Substitutions in a minibinder against a Rhodobacterales protein

The target is a Tat pathway signal sequence domain protein from Rhodobacterales.

Target sequence: MRISTLWHIAIVLSVAAPAAAEEVANEQKISVELNTAQTTDTACRLSFLIQNDHAADIDRAAYEAVLFNAEGGVQQLTLLDFGALPAGRARVRQFEFAGMACSGLSSILINGASTCEAEGLGADVCATTLELSSRTEIGLLG

Starting binder sequence: MKLLEKFSKGNKSVYILYLGDTDDLDDPNSIDMLTVSTVEYDGDDPLVKIKSKRFKKYKDALKAYEKKVKELKQ

The predicted pose of the binder on its target:
């Protein structure tokens, strides 16, 4: 007699706990968001919102970047020098690229840090803790 | 990608960036991308203005770079 079969049904209350939100354990990060892209009369103006969530100031963070055109080819190489990133503060930095419309760009690739002056955090922090996002049609990758 | 040259004076700078498929800048068969950029920024202003020109040959990029360095030193 298969009395154990009834217990199988009643016991499958091992409800998967609601998935805990996947915790991003790295609270210490540098967030870079491409916030706006605006074509001016003479240039593409890109505005970045940068936030240093580390416990110490970053005296200078600059990145090597590749701008890709609408066809996906390399348009231009550039430095994105964000300057000083005070601990726990947001900062806006704007770059105007002369002679182009923003509609001509598909994405920006952050290819590495060219400068990382981060006493107490280590020389690798600018690249290894970087988180990227975009609110625009232009992708920000890295 | 490599920063090959950089010069700064005051709120202006000029640099050469290189992206290529070899480390040999003089290889005539390499497929290279070189950008010479002039940059103007204010320490108190969030705006950085960048004007750039692409080159296929390092010698041409270097000539353009040296011209801009001379202009900045005046």
């Amino acid at each position: 007699m298969r009395i154990s079969t009834l217990w199988h049904i009643a016991i499958v209350l091992s409800v998967a706990a609601p998935a805990a939100a996947e915790e991003v354990a790295n609270e210490q990060k540098i967030s870079v968001e491409l916030n706006t892209a605006q074509t001016t009369d003479t240039a593409c103006r890109l505005s970045f919102l940068i936030q240093n969530d580390h416990a110490a100031d970053i005296d200078r963070a600059a990145y090597e970047a590749v701008l890709f055109n609408a066809e996906g080819g390399v348009q231009q190489l550039t430095l994105l020098d964000f300057g000083a990133l005070p601990a726990g503060r947001a900062r806006v930095r704007q770059f105007e690229f002369a002679g182009m419309a923003c509609s001509g760009l598909s994405s920006i690739l952050i290819n590495g840090a060219s400068t990382c002056e981060a006493e107490g955090l280590g020389a690798d922090v600018c690249a290894t803790t970087l988180e990227l996002s975009s609110r625009t049609e232009i992708g920000l990758l890295g | 990608m490599k920063l090959l040259e950089k010069f700064s004076k005051g709120n202006k700078s000029v640099y050469i960036l290189y992206l290529g498929d070899t480390d040999d800048l003089d290889d005539p068969n390499s497929i290279d991308m070189l950008t010479v950029s002039t940059v103007e920024y204010d320490g108190d202003d969030p705006l950085v203005k960048i004007k750039s020109k692409r080159f296929k040959k390092y010698k041409d990029a270097l000539k353009a770079y040296e011209k801009k360095v001379k202009e900045l030193k005046q």

All structures and binding changes here are computational predictions, not experimental observations.

Introducing L17Y, V48A and I50G into the starting binder, our initial reference, is predicted to lower binding sharply. In the reference, binder Leu17 rests against target Leu77, Thr78 and Leu79, while binder Val48 and Ile50 pair with a target strand and cover its Phe95 and Phe97. The variant cannot be placed reliably on the target. Lost hydrophobic surface and glycine's flexibility are plausible causes, but the substitutions cannot be judged separately.

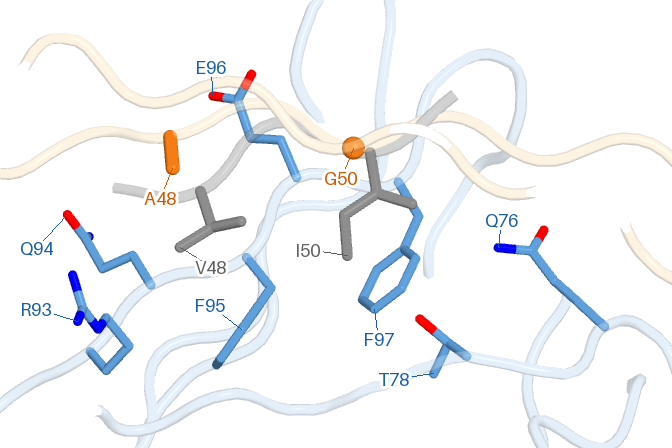
I50G and V48A, overlaid on the reference pose near target Phe95 and Phe97, with old side chains gray, new ones orange and target residues blue. Dashes in these pictures mark polar contacts in a single prediction; some don't hold up in repeat predictions, and the text doesn't count them.

With L17V, T35Y and L47F, the binder is expected to bind far less avidly. Binder Leu17 and Thr35 originally meet target Leu77, and binder Leu47 lies against target Gln94 and Glu96. Tyrosine might crowd the space threonine occupied, though there is no dependable bound structure to check.

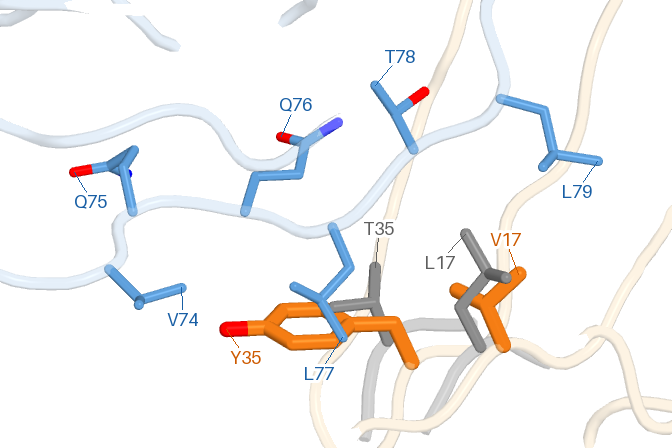
L17V and T35Y near target Leu77, Thr78 and Leu79.

For K6F, predicted binding holds. Neither lysine nor phenylalanine makes a lasting target contact here, so the ring apparently adds little, and it is not kept.

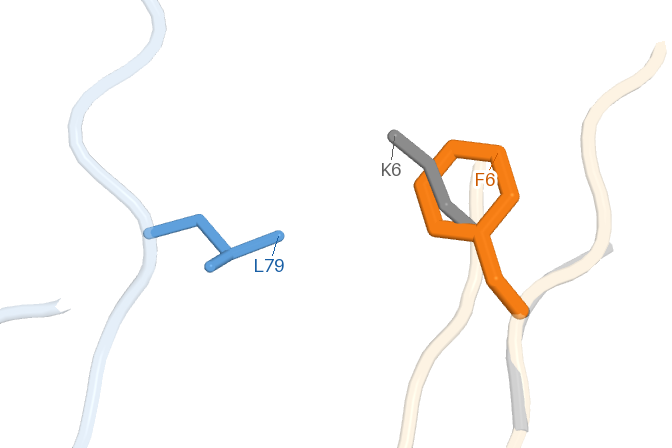
K6F near target Leu79.

In the L3A, L17F and L47A variant, modelled recognition of the target is poorer. Binder Phe17 keeps leucine's partners, but binder Tyr15 loses its hydrogen bonds to target Thr78 and the Leu79 backbone, perhaps displaced by the ring. The alanines also shed contacts, including that of binder position 47 with target Glu96, so the cause may be shared.

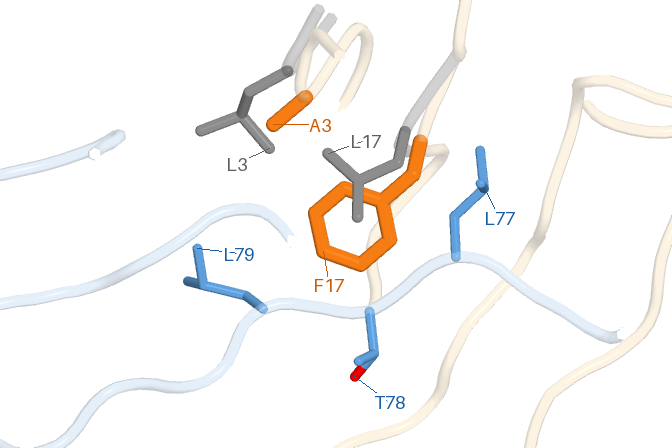
L17F and L3A near target Leu77, Thr78 and Leu79.

Introducing L19W lowers computed binding greatly. Binder Leu19 touches target Leu77, and tryptophan additionally reaches target Glu64 and Thr78. However, binder Met1 loses target Leu77, and binder Tyr15 again loses its hydrogen bonds. The bulky indole seems to gain contacts at its neighbours' expense.

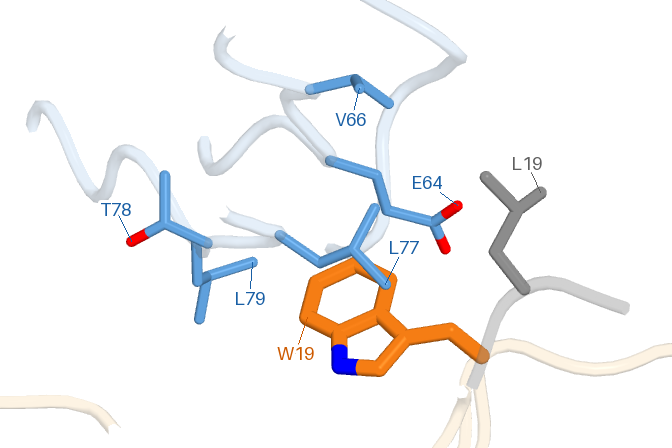
L19W near target Glu64, Leu77 and Thr78.

With L3F, the binder is predicted to bind less avidly. Binder Leu3 only grazes target Glu64 and Leu79, whereas phenylalanine settles against Leu79. Binder Leu17 loses that same partner, and binder Tyr15 loses its bond to target Thr78, suggesting competition for limited space.

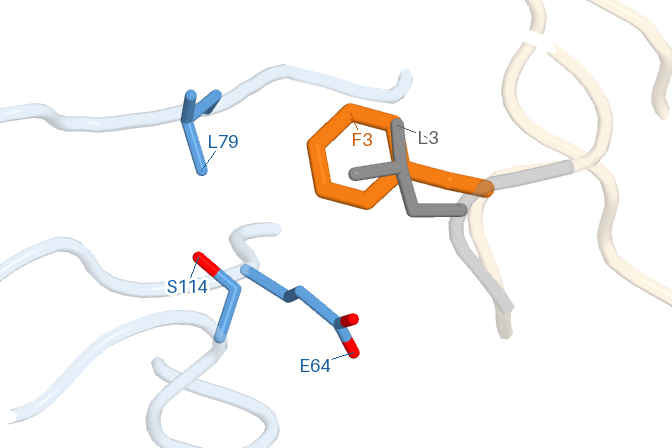
L3F near target Glu64 and Leu79.

For M1R, modelled binding worsens. Binder Met1 nestles among target Glu64, Val66, Leu77 and Asn111, while arginine finds no stable contact. Despite the nearby glutamate, this partly hydrophobic patch appears to suit a flexible nonpolar chain better than a charged one.

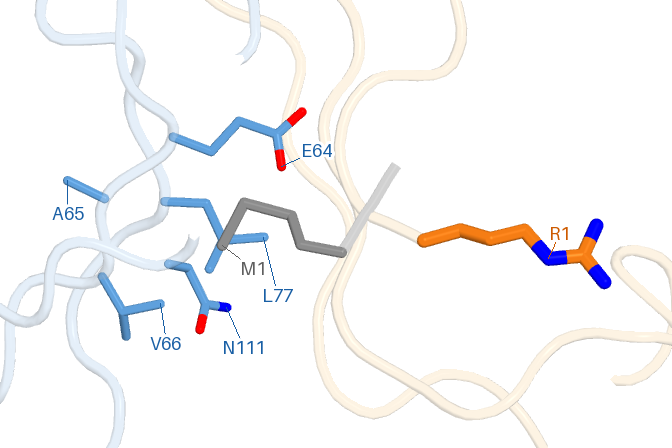
M1R near target Glu64, Val66, Leu77 and Asn111.

In the K51L variant, predicted recognition is intact. Both residues touch target Ala98, suggesting that lysine's charge is dispensable here. The reference stays unchanged.

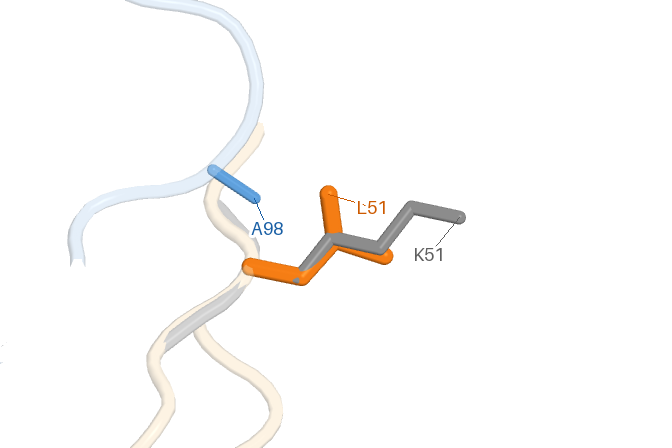
K51L beside target Ala98.

Introducing L17Y, V48Y and I50T is expected to lower binding severely, and no trustworthy bound arrangement emerges. All three binder positions originally meet hydrophobic target residues: 17 meets Leu77 and Leu79, 48 meets Phe95, and 50 meets Phe95 and Phe97. Added bulk and polarity may suit these poorly, although L17Y, shared with the first variant, could account for both results.

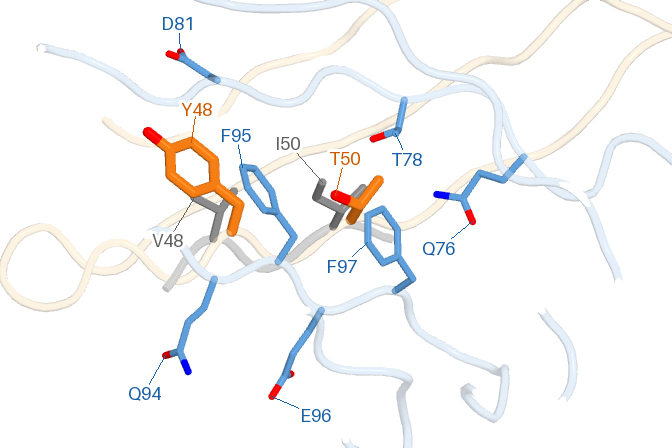
I50T and V48Y near target Phe95 and Phe97.

With K2R, L17F and L47H, the modelled binder holds the target far less avidly. Binder Arg2 loses lysine's faint contact with target Glu64, and binder His47 only brushes the target's Gln94 and Glu96, where leucine sat snugly. As in the earlier variant containing L17F, binder Tyr15 loses its hydrogen bonds, and here binder Thr35 also releases the target Leu77 backbone. No single substitution can be blamed.

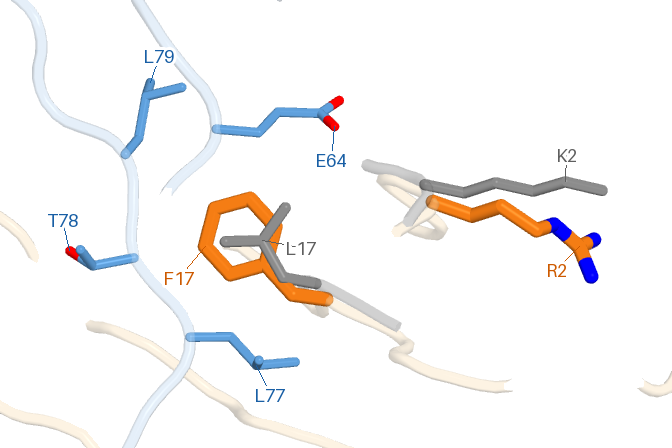
L17F and K2R near target Glu64, Leu77, Thr78 and Leu79.

For S52A, computed binding holds. Binder Ser52 hydrogen-bonds to target Gln76, while alanine simply rests against it. That bond may offer little over bonding to water. The starting design remains the reference.

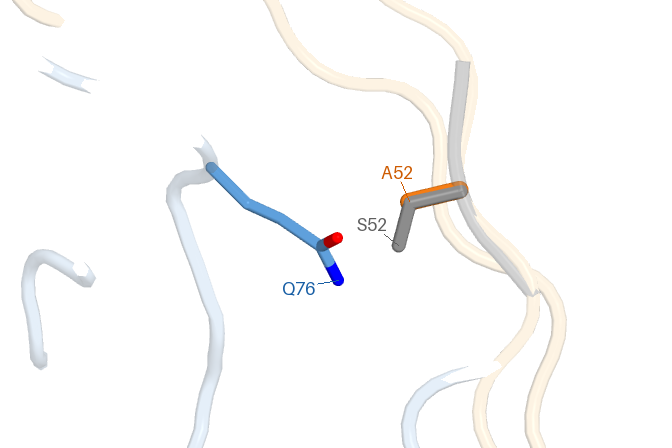
S52A beside target Gln76.

In the P46Y variant, predicted recognition is better. Binder position 46 retains its backbone hydrogen bond with target Gln94, and tyrosine adds contact with target Arg93. The ring may help, or the benefit may come from removing proline, which generally fits strands poorly. This variant becomes the reference.

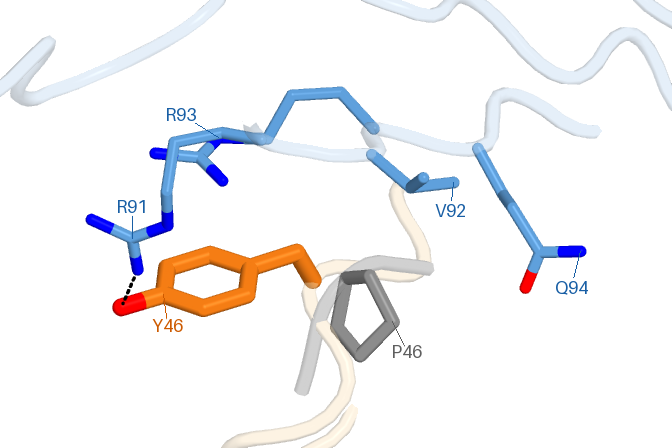
P46Y near target Arg93 and Gln94.

Introducing Y18V is predicted to raise binding further. Both residues only skim target Leu77, so the contacts do not explain the gain. Y18V joins P46Y in the reference.

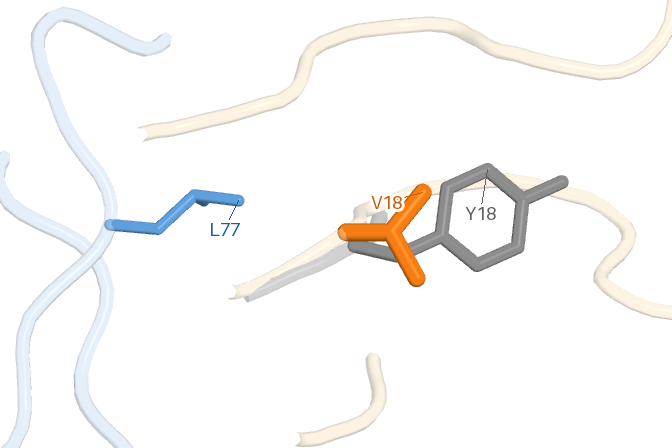
Y18V near target Leu77.

With L3V, V48L and R54E, the binder is expected to bind much as before. Binder Leu48 preserves valine's backbone bonds and its contact with target Phe95, as befits a conservative substitution. Binder Val3 meets target Leu79, while binder Glu54 loses arginine's bond to the target Gln75 backbone. These effects may be small or may cancel, and none of the substitutions is kept.

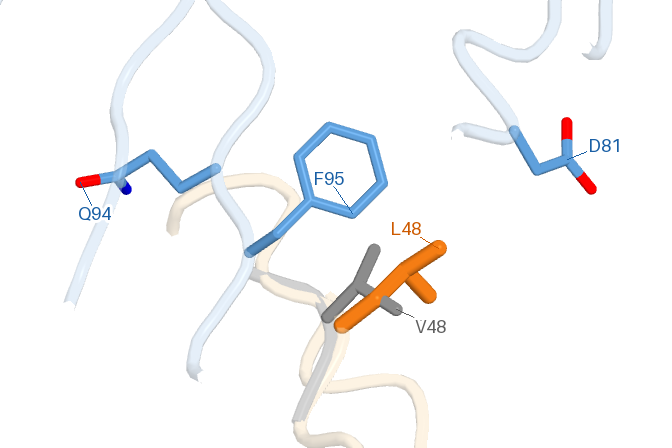
V48L near target Gln94 and Phe95.

For V39A, D42Y and Y46E together, modelled binding improves, and all three enter the reference. Binder positions 39 and 42 have no persistent target contact before or after. Binder Glu46 keeps the backbone bond with target Gln94, by now tyrosine's only steady contact, so a ring there seems unnecessary. Elsewhere, binder Lys6, Met33 and Tyr41 gain contacts with target Leu79, Gln76 and Asp81, respectively, while binder Thr35 loses its hydrogen bond. The benefit may be indirect and cannot be assigned to one substitution.

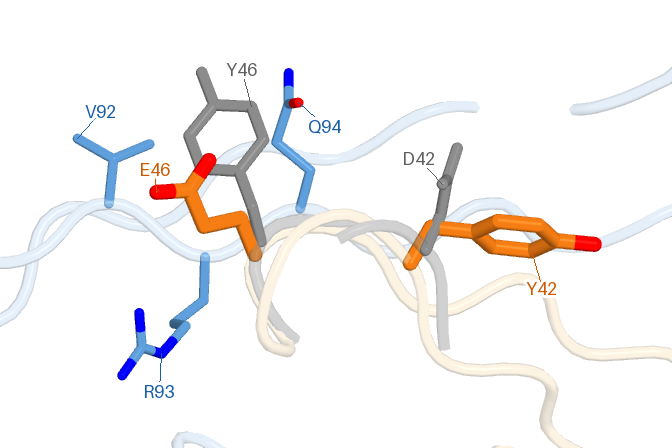
Y46E and D42Y, shown with target Val92, Arg93 and Gln94.

In the L17M variant, computed recognition is about the same. Methionine touches target Glu64, Leu77, Thr78 and Leu79, just as leucine now does, probably because its flexible chain adapts to the same space. Binder Thr35 regains its hydrogen bond, while binder Met33 loses target Gln76 and Leu77. The reference keeps leucine.

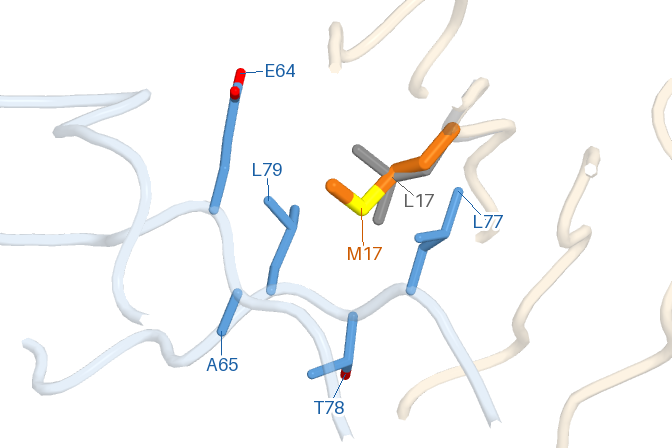
L17M near target Glu64, Leu77, Thr78 and Leu79.

The best design overall carries Y18V, V39A, D42Y and P46E relative to the start. It is predicted to bind far better, with a confidently modelled interface.

Final binder sequence: MKLLEKFSKGNKSVYILVLGDTDDLDDPNSIDMLTVSTAEYYGDDELVKIKSKRFKKYKDALKAYEKKVKELKQ

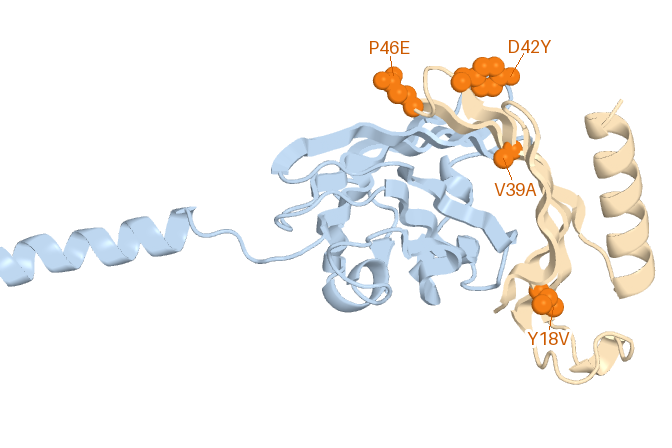
The final complex, with the target pale blue, the binder pale orange and side chains that differ from the start as orange spheres.

The predictions favor a binder whose positions 46, 48 and 50 pair through their backbones with target Gln94, Glu96 and Ala98. Aliphatic side chains, valine or perhaps leucine at 48 and isoleucine at 50, cover target Phe95 and Phe97. Binder Leu47 seems worth keeping, although it is never changed alone. Binder position 46 fares well with tyrosine or, alongside V39A and D42Y, glutamate, and valine is preferred to tyrosine at 18.

Around target Leu77, Thr78 and Leu79, the predictions favor moderately sized nonpolar binder residues: methionine at 1, leucine or methionine at 17, and leucine at 19. These leave room for binder Tyr15, whose bond to target Thr78 is lost only in variants predicted to bind worse. Binder positions 6, 51 and 52 tolerate the substitutions tried. The choices to avoid are arginine at binder position 1 and large aromatic rings at 3, 19 and probably 17, where extra bulk appears to disturb contacts already in place.